Interviewer: The patch on this target poses a split problem. It offers greasy, aromatic surface from tryptophan and phenylalanine, but positively charged lysine and arginine side chains sit among those rings. A binder has to bury the one and neutralize the other. The target is a DUF1499 domain-containing protein from Alphaproteobacteria, possibly just one domain of it, and the binder is an antibody Fv.

Target: MDFATLALTWKPNQFLVLPAGFAAKARAHLVSPSFGRPPDQVLDALKRVALAEPRTALLAEDRAKRRLALVQRSKTFRFPDYIDVEAVPLTGGQTALAIYSRARFGIRDFGVNRARVERWLAALKRELG

Starting VH and VL: VH: EVQLVESGGGLVQPGGSLRLSCAASGLTDNNGNWRWVRQAPGKGLEWVSLILFDGNTSYADSVKGRFIISRHNSKNILYLQMNSLRAEDTAVYFCARDLGLGDEKVWGQGTAVTVSA VL: DIQLTQSPSFLSASVGDRVTITCRASQGINDELAWYQQKPGRAPKLLIYAADILASGVPSRFSGSGSGTVFTLTISSLQPEDFATYYCQQEYRLPLTFGQGTKLEIK

Modelled complex:
């Protein structure tokens, strides 16, 4: 996922987090917190937090680009939500995240993608903070 | 069973106004996404407008500034106020409602609008 | 705006034939393409959404495929009730747009 060129759809079924000052075409819904850890450690913690949730699987990992791609499926119908992540190194030994979580189907997600990302960020703050 | 019934179509002169209604029955919620799609005689389908559950609206360029989509959530009624009508607005107008399961939708039967001097 | 071009615009086939209709988008739309069937005097009926997901109640002889810019609708064994006009529609960007339609006649 190239977060700089990402364009959001018109559908209210997606949630985008970007680092402060990140040059991107899309406007983020939330600015990422910063973590005082190396990018690899932040990415590993996020992967651990995400994979602890039910129906969540890793689709791809690119350590050189500090990127993850994940899927979380709904309980009854197994509808996929896709989550792309990049750990972004900042100045001063800080790391922030770019995260894009969205439903594959439908127009409305009932706030699920926002809730997922906020829940993962809260767990990261507890673990890394 | 969810059903949609359009009404309010008819014959109107150029420059006139008409208000279409689309009544839904069998819905378990009263807040969803709706759209209008039209079809001129012998032609293909054309998207006209949509209104989302959060109230956001969008319009095709051909109707912007002339048509107003609105709804009454507790009655499950969708409206299309059509102003400054033109001959090219002549069509059958269909409403559709998202069902919230994937991209599944229900459609009405359509109501005919004729704009003629 | 994203233009959708269907081919063929008109198709004549016999009951039992395999039929394929193509929809080509003027730019990438990922998998956000729907297929509709419309019979004369009737509302459109959703057949396929998200390029390859069969809508509820649609016979399994219908299938969809494709991503990006090229999509196909296939009817594996044509039935008499499949006489209709078929439209593709993209939901990737506003304005929402339809293909020009493919009229399928059964010999």
């Amino acid at each position: 996922m190239d977060f700089a060129t990402l364009a959001l759809t018109w559908k209210p079924n997606q949630f985008l987090v970007l680092p402060a000052g990140f040059a991107a075409k899309a406007r983020a819904h939330l600015v990422s917190p910063s973590f005082g850890r190396p990018p690899d450690q932040v990415l590993d913690a996020l992967k651990r937090v995400a994979l602890a949730e039910p129906r969540t699987a890793l689709l791809a990992e690119d350590r050189a680009k500090r990127r993850l791609a994940l899927v979380q499926r709904s309980k009854t119908f197994r509808f996929p939500d896709y989550i792309d992540v990049e750990a972004v190194p900042l100045t001063g030994g800080q790391t922030a995240l770019a995260i894009y979580s969205r439903a594959r189907f439908g127009i409305r997600d009932f706030g699920v993608n926002r809730a997922r990302v906020e829940r993962w960020l809260a767990a990261l703050k507890r673990e890394l903070g | 069973e969810v059903q949609l019934v359009e009404s309010g179509g008819g014959l109107v002169q150029p420059g006139g106004s008409l208000r279409l209604s689309c009544a839904a029955s069998g819905l378990t919620d009263n807040n969803g996404n709706w759209r209008w799609v039209r079809q001129a005689p012998g032609k293909g389908l054309e998207w006209v407008s949509l209104i989302l559950f959060d109230g956001n609206t969008s319009y095709a360029d051909s109707v912007k500034g002339r048509f107003i989509i609105s709804r009454h959530n507790s009655k499950n009624i969708l409206y299309l106020q059509m102003n400054s009508l033109r001959a090219e607005d002549t069509a059958v107008y269909f409403c559709a409602r998202d069902l919230g399961l994937g991209d599944e939708k229900v459609w009405g039967q359509g109501t005919a609008v004729t704009v003629s001097a | 705006d994203i233009q959708l071009t269907q081919s063929p615009s008109f198709l004549s086939a016999s009951v039992g034939d395999r039929v394929t209709i193509t929809c080509r988008a003027s730019q990438g739309i990922n998998d956000e393409l729907a297929w509709y069937q419309q019979k004369p005097g009737r509302a459109p009926k959703l057949l396929i959404y998200a390029a390859d997901i069969l809508a509820s109640g649609v016979p399994s002889r219908f299938s969809g495929s494709g991503s990006g810019t090229v999509f196909t609708l296939t009817i594996s064994s044509l039935q008499p009730e499949d006489f209709a006009t078929y439209y593709c529609q993209q939901e990737y960007r506003l304005p929402l747009t339809f293909g020009q339609g493919t009229k399928l006649e059964i010999k």

Interviewer: How does the starting Fv handle that split?

Designer: Mostly by chain. H:Leu50, H:Leu52 and H:Phe53 cover target Trp10 and Pro12, while H:Leu101 covers target Phe77 and Phe79. On the light chain, L:Asp31 and L:Asp52 form salt bridges with target Arg104, and L:Glu32 forms one with target Lys11. L:Tyr49, L:Ala50 and L:Ile53 lie against target Phe105, and L:Leu94 and L:Leu96 against Trp10. Residues are numbered straight along each chain, not by an antibody scheme. Nobody has measured binding here: the structures and the effects of every substitution alike come from a structure prediction model.

Interviewer: The first step is H:F53V, in CDR-H2. What happens?

Designer: It is predicted to be severely damaging, so the starting Fv remains the template. H:Phe53 packs against target Pro12 and Arg108. With valine the model gives no trustworthy placement, so there are no new contacts to read. Valine is smaller and has no ring, which probably leaves too little surface to cover both residues.

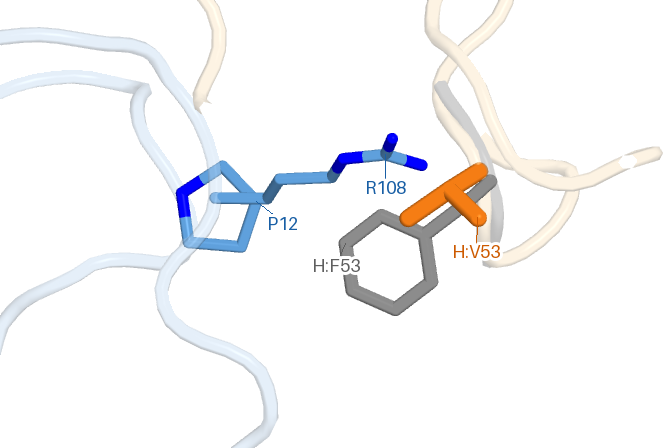
Close-up of H:F53V, with the old side chain gray, the new one orange and target residues Pro12 and Arg108 blue. Each close-up shows one of several predicted models, with close polar atoms joined by dashes; only those that persist from model to model count as bonds in the text.

Interviewer: Next is H:G102Q, in CDR-H3.

Designer: Predicted affinity falls, and the template stands. H:Gly102 only grazes target Phe79, Phe105 and Gly106, but it does so at close quarters. The glutamine version has no reliable pose. A likely reason is bulk: glycine has no side chain, and glutamine brings a long polar one to a largely aromatic spot.

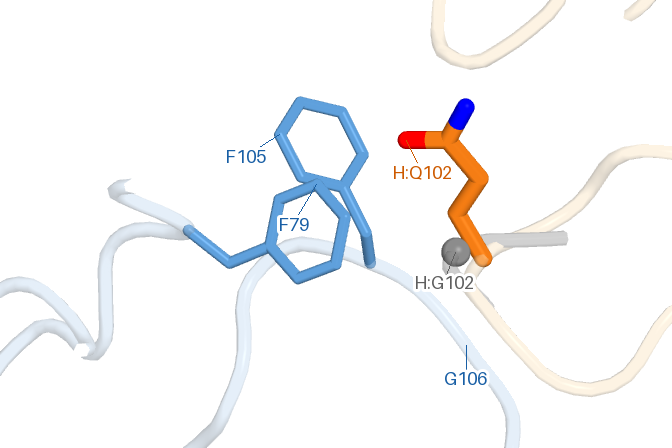
Close-up of H:G102Q beside target residues Phe79, Phe105 and Gly106.

Interviewer: Then H:N31Q in CDR-H1, which keeps the amide and adds one carbon.

Designer: It is expected to be a weaker binder, and the template is unchanged. The backbone of H:Asn31 hydrogen-bonds to target Arg108. The glutamine variant's binding mode is left unresolved. Since the chemical group is the same, the extra length is the natural suspect, though the contacts cannot confirm it.

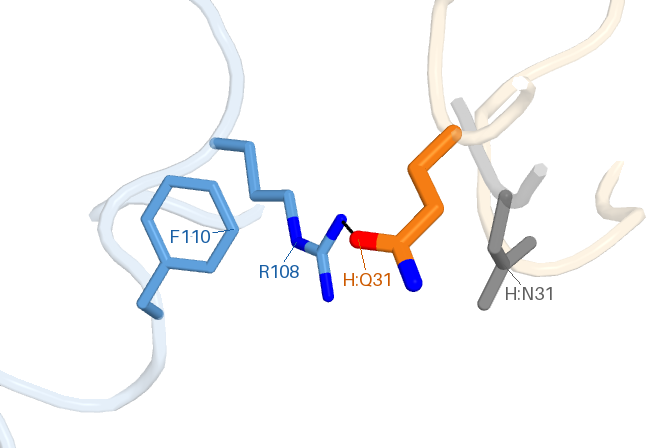
Close-up of H:N31Q with target residues Arg108 and Phe110.

Interviewer: What about H:D98G, at the start of CDR-H3?

Designer: Predicted binding is greatly reduced, so it is not carried forward. That is more than the contacts would suggest, because H:Asp98 makes only a slight contact with target Ile107, and the variant has no dependable pose to compare. Glycine removes the charge and makes the backbone more flexible; either could matter, and nothing here separates them.

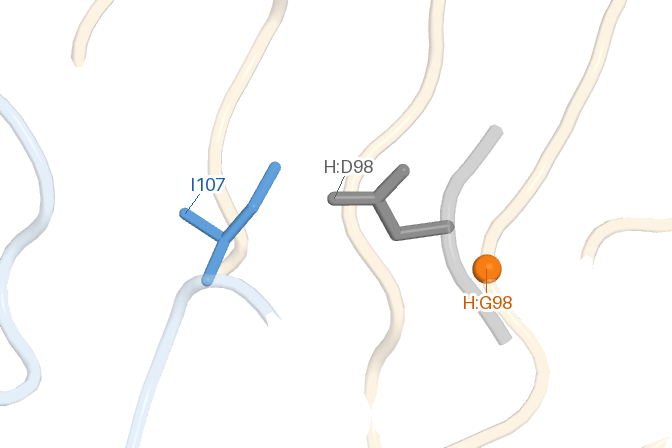
Close-up of H:D98G near target residue Ile107.

Interviewer: The next step is H:N33W, also in CDR-H1.

Designer: This one is predicted to be strongly damaging, and the template holds. H:Asn33 lightly touches target Ile107 and Arg108. Tryptophan might seem at home near aromatic residues, yet the model cannot settle on a complex. Its size is the probable problem at a position already close to the target.

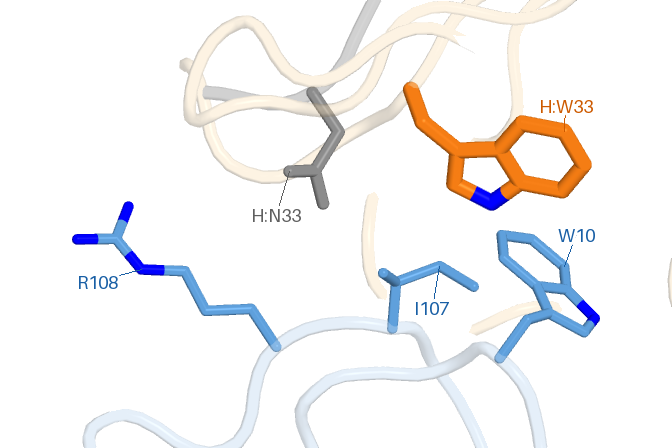
Close-up of H:N33W with target residues Trp10, Ile107 and Arg108.

Interviewer: Over to the light chain: L:A50S, in CDR-L2.

Designer: The substitution is expected to give a weaker binder, and the template stays put. L:Ala50 packs on target Phe105. Serine is close to alanine in size but carries a hydroxyl, so the likely cost is a polar group set against an aromatic ring. The variant yields no confident contacts to test that idea.

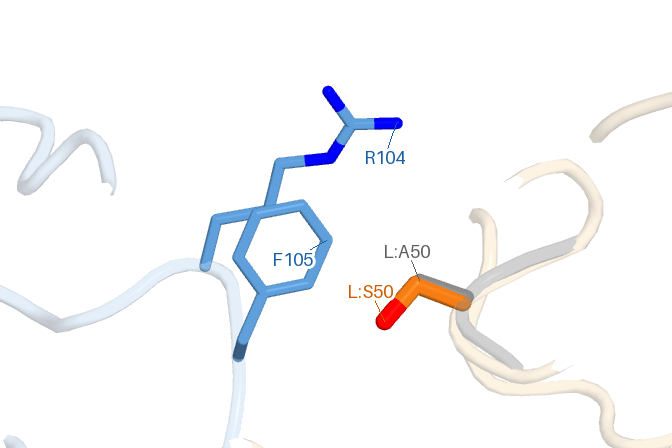
Close-up of L:A50S near target residues Arg104 and Phe105, with the variant laid onto the earlier design's pose.

Interviewer: L:Y92F, in CDR-L3, removes a single hydroxyl. Does it register?

Designer: Yes, it is predicted to be advantageous, and L:Phe92 joins the template. L:Tyr92 only brushes target Thr9 and Trp10. L:Phe92 packs on target Ala7 and Thr9, and its backbone hydrogen-bonds with the backbone of Trp10. Without the hydroxyl, the ring is probably easier to bury against this loop.

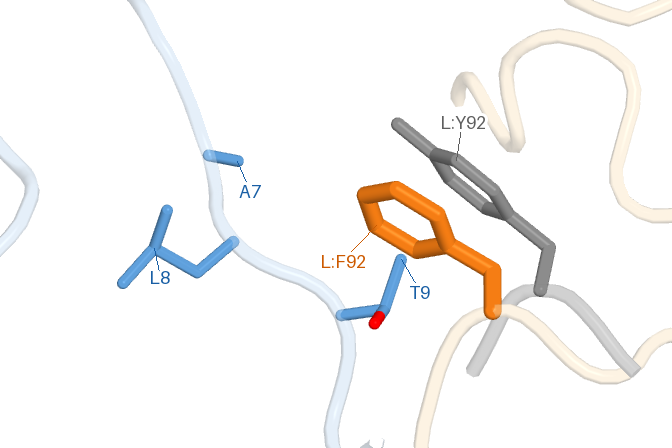
Close-up of L:Y92F with target residues Ala7, Leu8 and Thr9.

Interviewer: On that new template, H:D103S in CDR-H3.

Designer: Predicted affinity drops sharply, so H:Asp103 stays. Its side chain hydrogen-bonds to the backbone of target Gly106 and also packs on Phe105. Serine can hydrogen-bond too, but it is shorter and uncharged, and probably cannot do the same job. The model offers no firm pose for it.

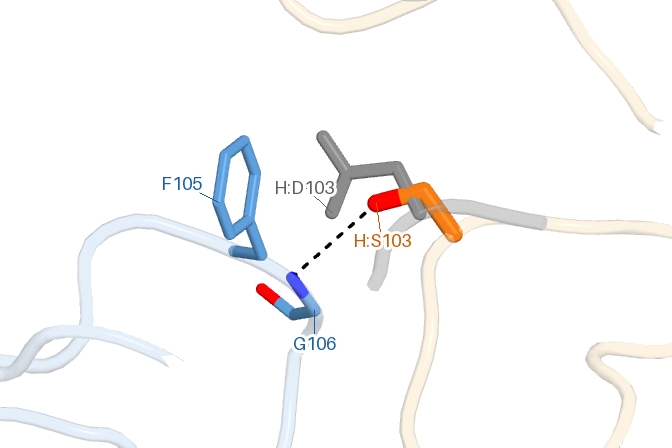
Close-up of H:D103S with target residues Phe105 and Gly106.

Interviewer: Back to H:Asn33, this time as H:N33E.

Designer: It is predicted to be very damaging, and the template with L:Phe92 is kept. H:Asn33 now packs on target Ile107. Glutamate might be expected to like nearby Arg108, but no credible complex emerges. A larger, charged side chain beside isoleucine is a plausible liability.

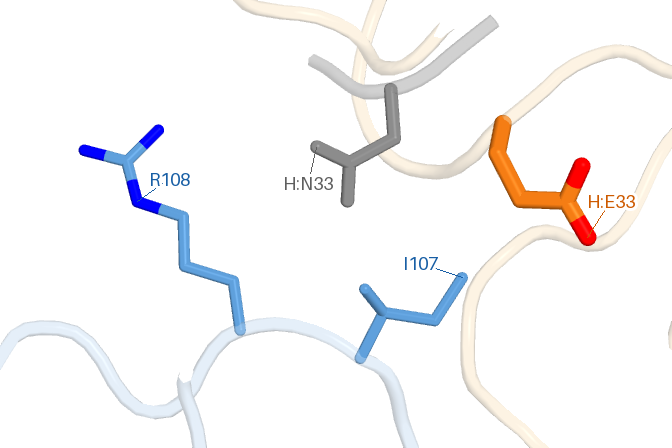
Close-up of H:N33E with target residues Ile107 and Arg108.

Interviewer: And the same position cut down, H:N33A?

Designer: Here the variant is expected to be a stronger binder, and it becomes the template. H:Ala33 packs on target Trp10 instead of Ile107. Nearby, H:Asn31 gains a hydrogen bond to Arg108 and packs on Arg108 and Phe110, while L:Ala50 loses its packing on Phe105. The small, nonpolar side chain probably suits the crowded space better than asparagine, tryptophan or glutamate.

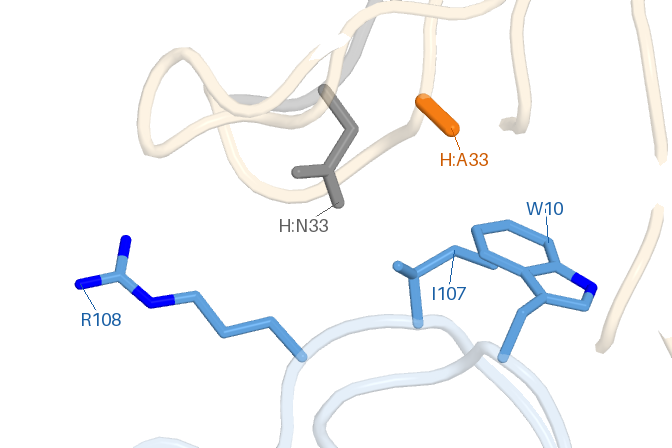
Close-up of H:N33A with target residues Trp10, Ile107 and Arg108.

Interviewer: Its neighbor is next: H:G32D.

Designer: Predicted binding is essentially unchanged. With no gain, H:Gly32 stays in the template. That glycine hardly meets target Ile107, and H:Asp32 has no steady contact at all. Elsewhere, L:Ala50 regains Phe105, while H:Asn31 loses its packing on Arg108 and H:Phe53 loses Ile107. Those shifts may roughly cancel.

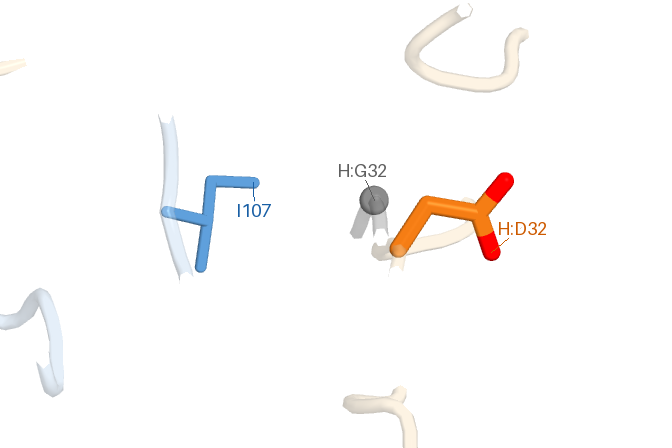
Close-up of H:G32D near target residue Ile107.

Interviewer: Now L:F92L, which swaps the ring for a branched aliphatic chain.

Designer: It is predicted to be badly damaging, so L:Phe92 remains. The backbone hydrogen bond with target Trp10 survives, but the packing on Ala7 and Thr9 disappears. H:Asp103 picks up a salt bridge with Lys11, which evidently does not compensate in the prediction. The ring's broad surface seems to be what leucine cannot replace.

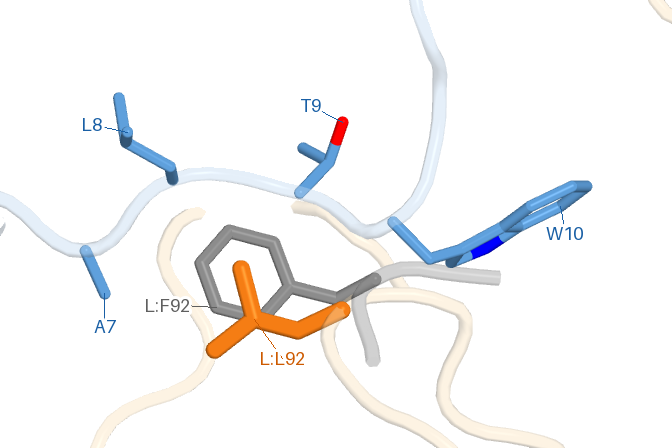
Close-up of L:F92L with target residues Ala7, Leu8, Thr9 and Trp10.

Interviewer: One residue along, L:R93P.

Designer: Predicted affinity falls steeply, and the template is unaltered. L:Arg93 makes only light contact with target Ala7, Leu8 and Trp10, so lost side-chain contact looks like a thin explanation. Proline stiffens the backbone, and that may disturb the CDR-L3 loop on which its neighbors depend. The variant's pose is too uncertain to check.

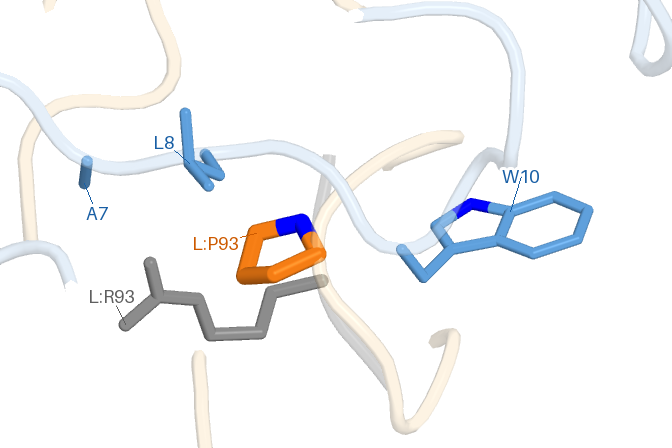
Close-up of L:R93P near target residues Ala7, Leu8 and Trp10, with the variant laid onto the earlier design's pose.

Interviewer: H:Phe53 comes up again, now as H:F53I on the improved template.

Designer: The model expects a much weaker binder, so H:Phe53 is retained. It packs on target Pro12, Ile107 and Arg108; H:Ile53 keeps only Arg108. The hydrogen bond from H:Asn31 to Arg108 goes, as does the packing of H:Asp98 on Ile107. Isoleucine is greasy enough, but without a ring it seems to cover too little.

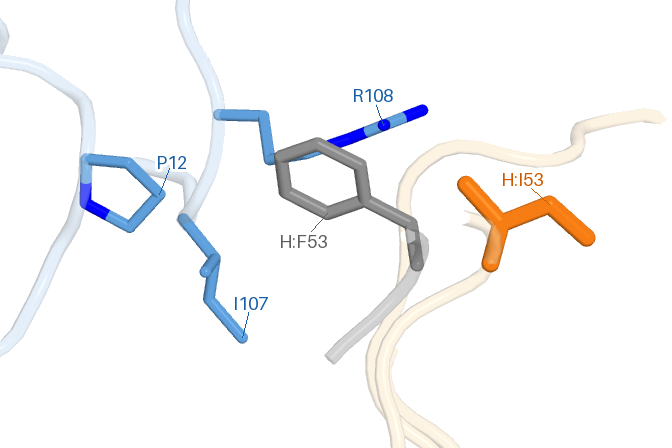
Close-up of H:F53I with target residues Pro12, Ile107 and Arg108.

Interviewer: And H:F53V, repeated on this newer template?

Designer: Again it is predicted to be highly damaging, and the template does not move. This time there is a pose to read: H:Val53 holds Arg108 but loses Pro12 and Ile107, and H:Asn31 gives up both its hydrogen bond to and its packing on Arg108. H:Leu101 gains a backbone hydrogen bond with Gly106, apparently too little to offset the loss of aromatic surface.

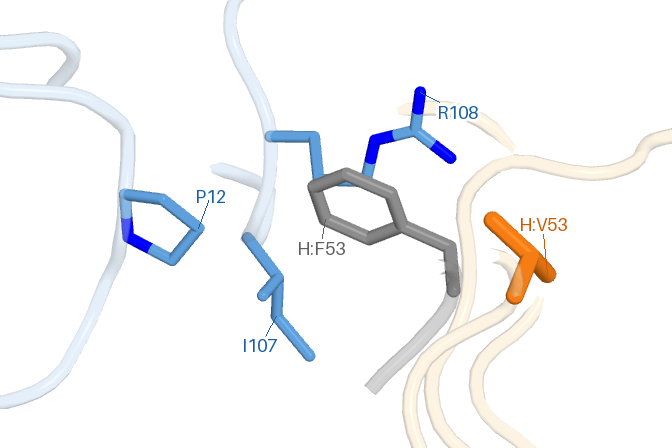
Close-up of H:F53V on the newer template, with target residues Pro12, Ile107 and Arg108.

Interviewer: Then L:I53T, in CDR-L2, a greasy residue traded for a more polar one.

Designer: Predicted binding is improved, and the substitution enters the template. L:Ile53 packs on target Phe105, whereas L:Thr53 only skims Arg104 and Phe105. The gain shows up next door: L:Ala50 packs on Phe105 again, and its backbone hydrogen-bonds to Arg104. H:Phe53 loses Ile107. Perhaps the more polar threonine suits the edge near Arg104, but its own contacts do not show why it helps.

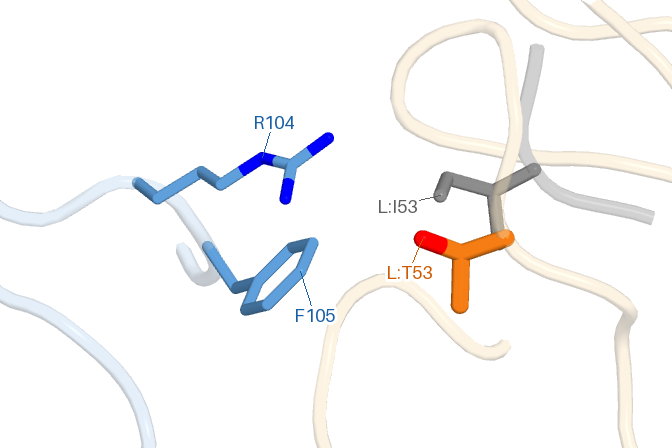
Close-up of L:I53T with target residues Arg104 and Phe105.

Interviewer: Where does that leave the template?

Designer: It is the overall best design, carrying L:Y92F, H:N33A and L:I53T. Together they are expected to make a far stronger binder than the starting Fv, with a confidently predicted interface.

Final VH and VL: VH: EVQLVESGGGLVQPGGSLRLSCAASGLTDNNGAWRWVRQAPGKGLEWVSLILFDGNTSYADSVKGRFIISRHNSKNILYLQMNSLRAEDTAVYFCARDLGLGDEKVWGQGTAVTVSA VL: DIQLTQSPSFLSASVGDRVTITCRASQGINDELAWYQQKPGRAPKLLIYAADTLASGVPSRFSGSGSGTVFTLTISSLQPEDFATYYCQQEFRLPLTFGQGTKLEIK

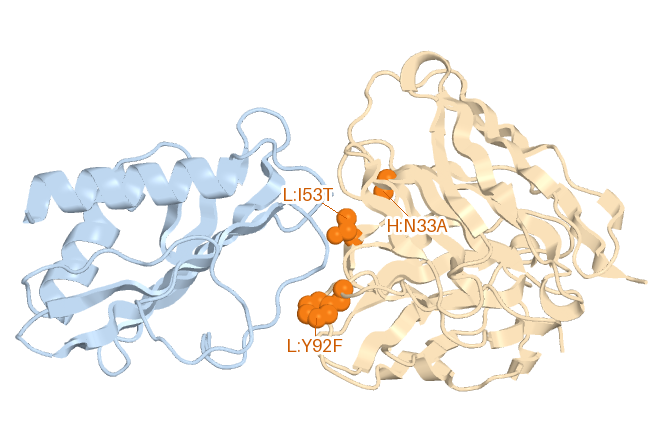
The whole final complex, target pale blue and binder pale orange, with the side chains that differ from the start shown as orange spheres.

Interviewer: So what does this target want from a binder?

Designer: The predictions favor aromatic rings at two places. H:53 needs phenylalanine over Pro12 and Arg108, since valine and isoleucine both fail there. L:92 prefers phenylalanine over tyrosine, and either over leucine, against Ala7 and Thr9.

They favor small residues where the chains run close: alanine at H:33, not tryptophan or glutamate; glycine at H:102 rather than glutamine; alanine at L:50 rather than serine. H:31 prefers asparagine to the longer glutamine. At H:32, aspartate is merely tolerated.

Acids matter too. H:Asp103 reaches the backbone of Gly106, and serine is a poor stand-in. H:Asp98 is also worth keeping, though the reason is unclear. L:Asp31 and L:Asp52 pair with Arg104, and L:Glu32 with Lys11; those pairings, like the leucines over Trp10, Phe77 and Phe79, look important from their contacts but are never tested by substitution.

What to avoid is trimming the rings, adding bulk or charge at H:33, and putting proline at L:93. L:53 is a reminder that greasier is not always better: threonine is favored there over isoleucine, for reasons the contacts only partly show.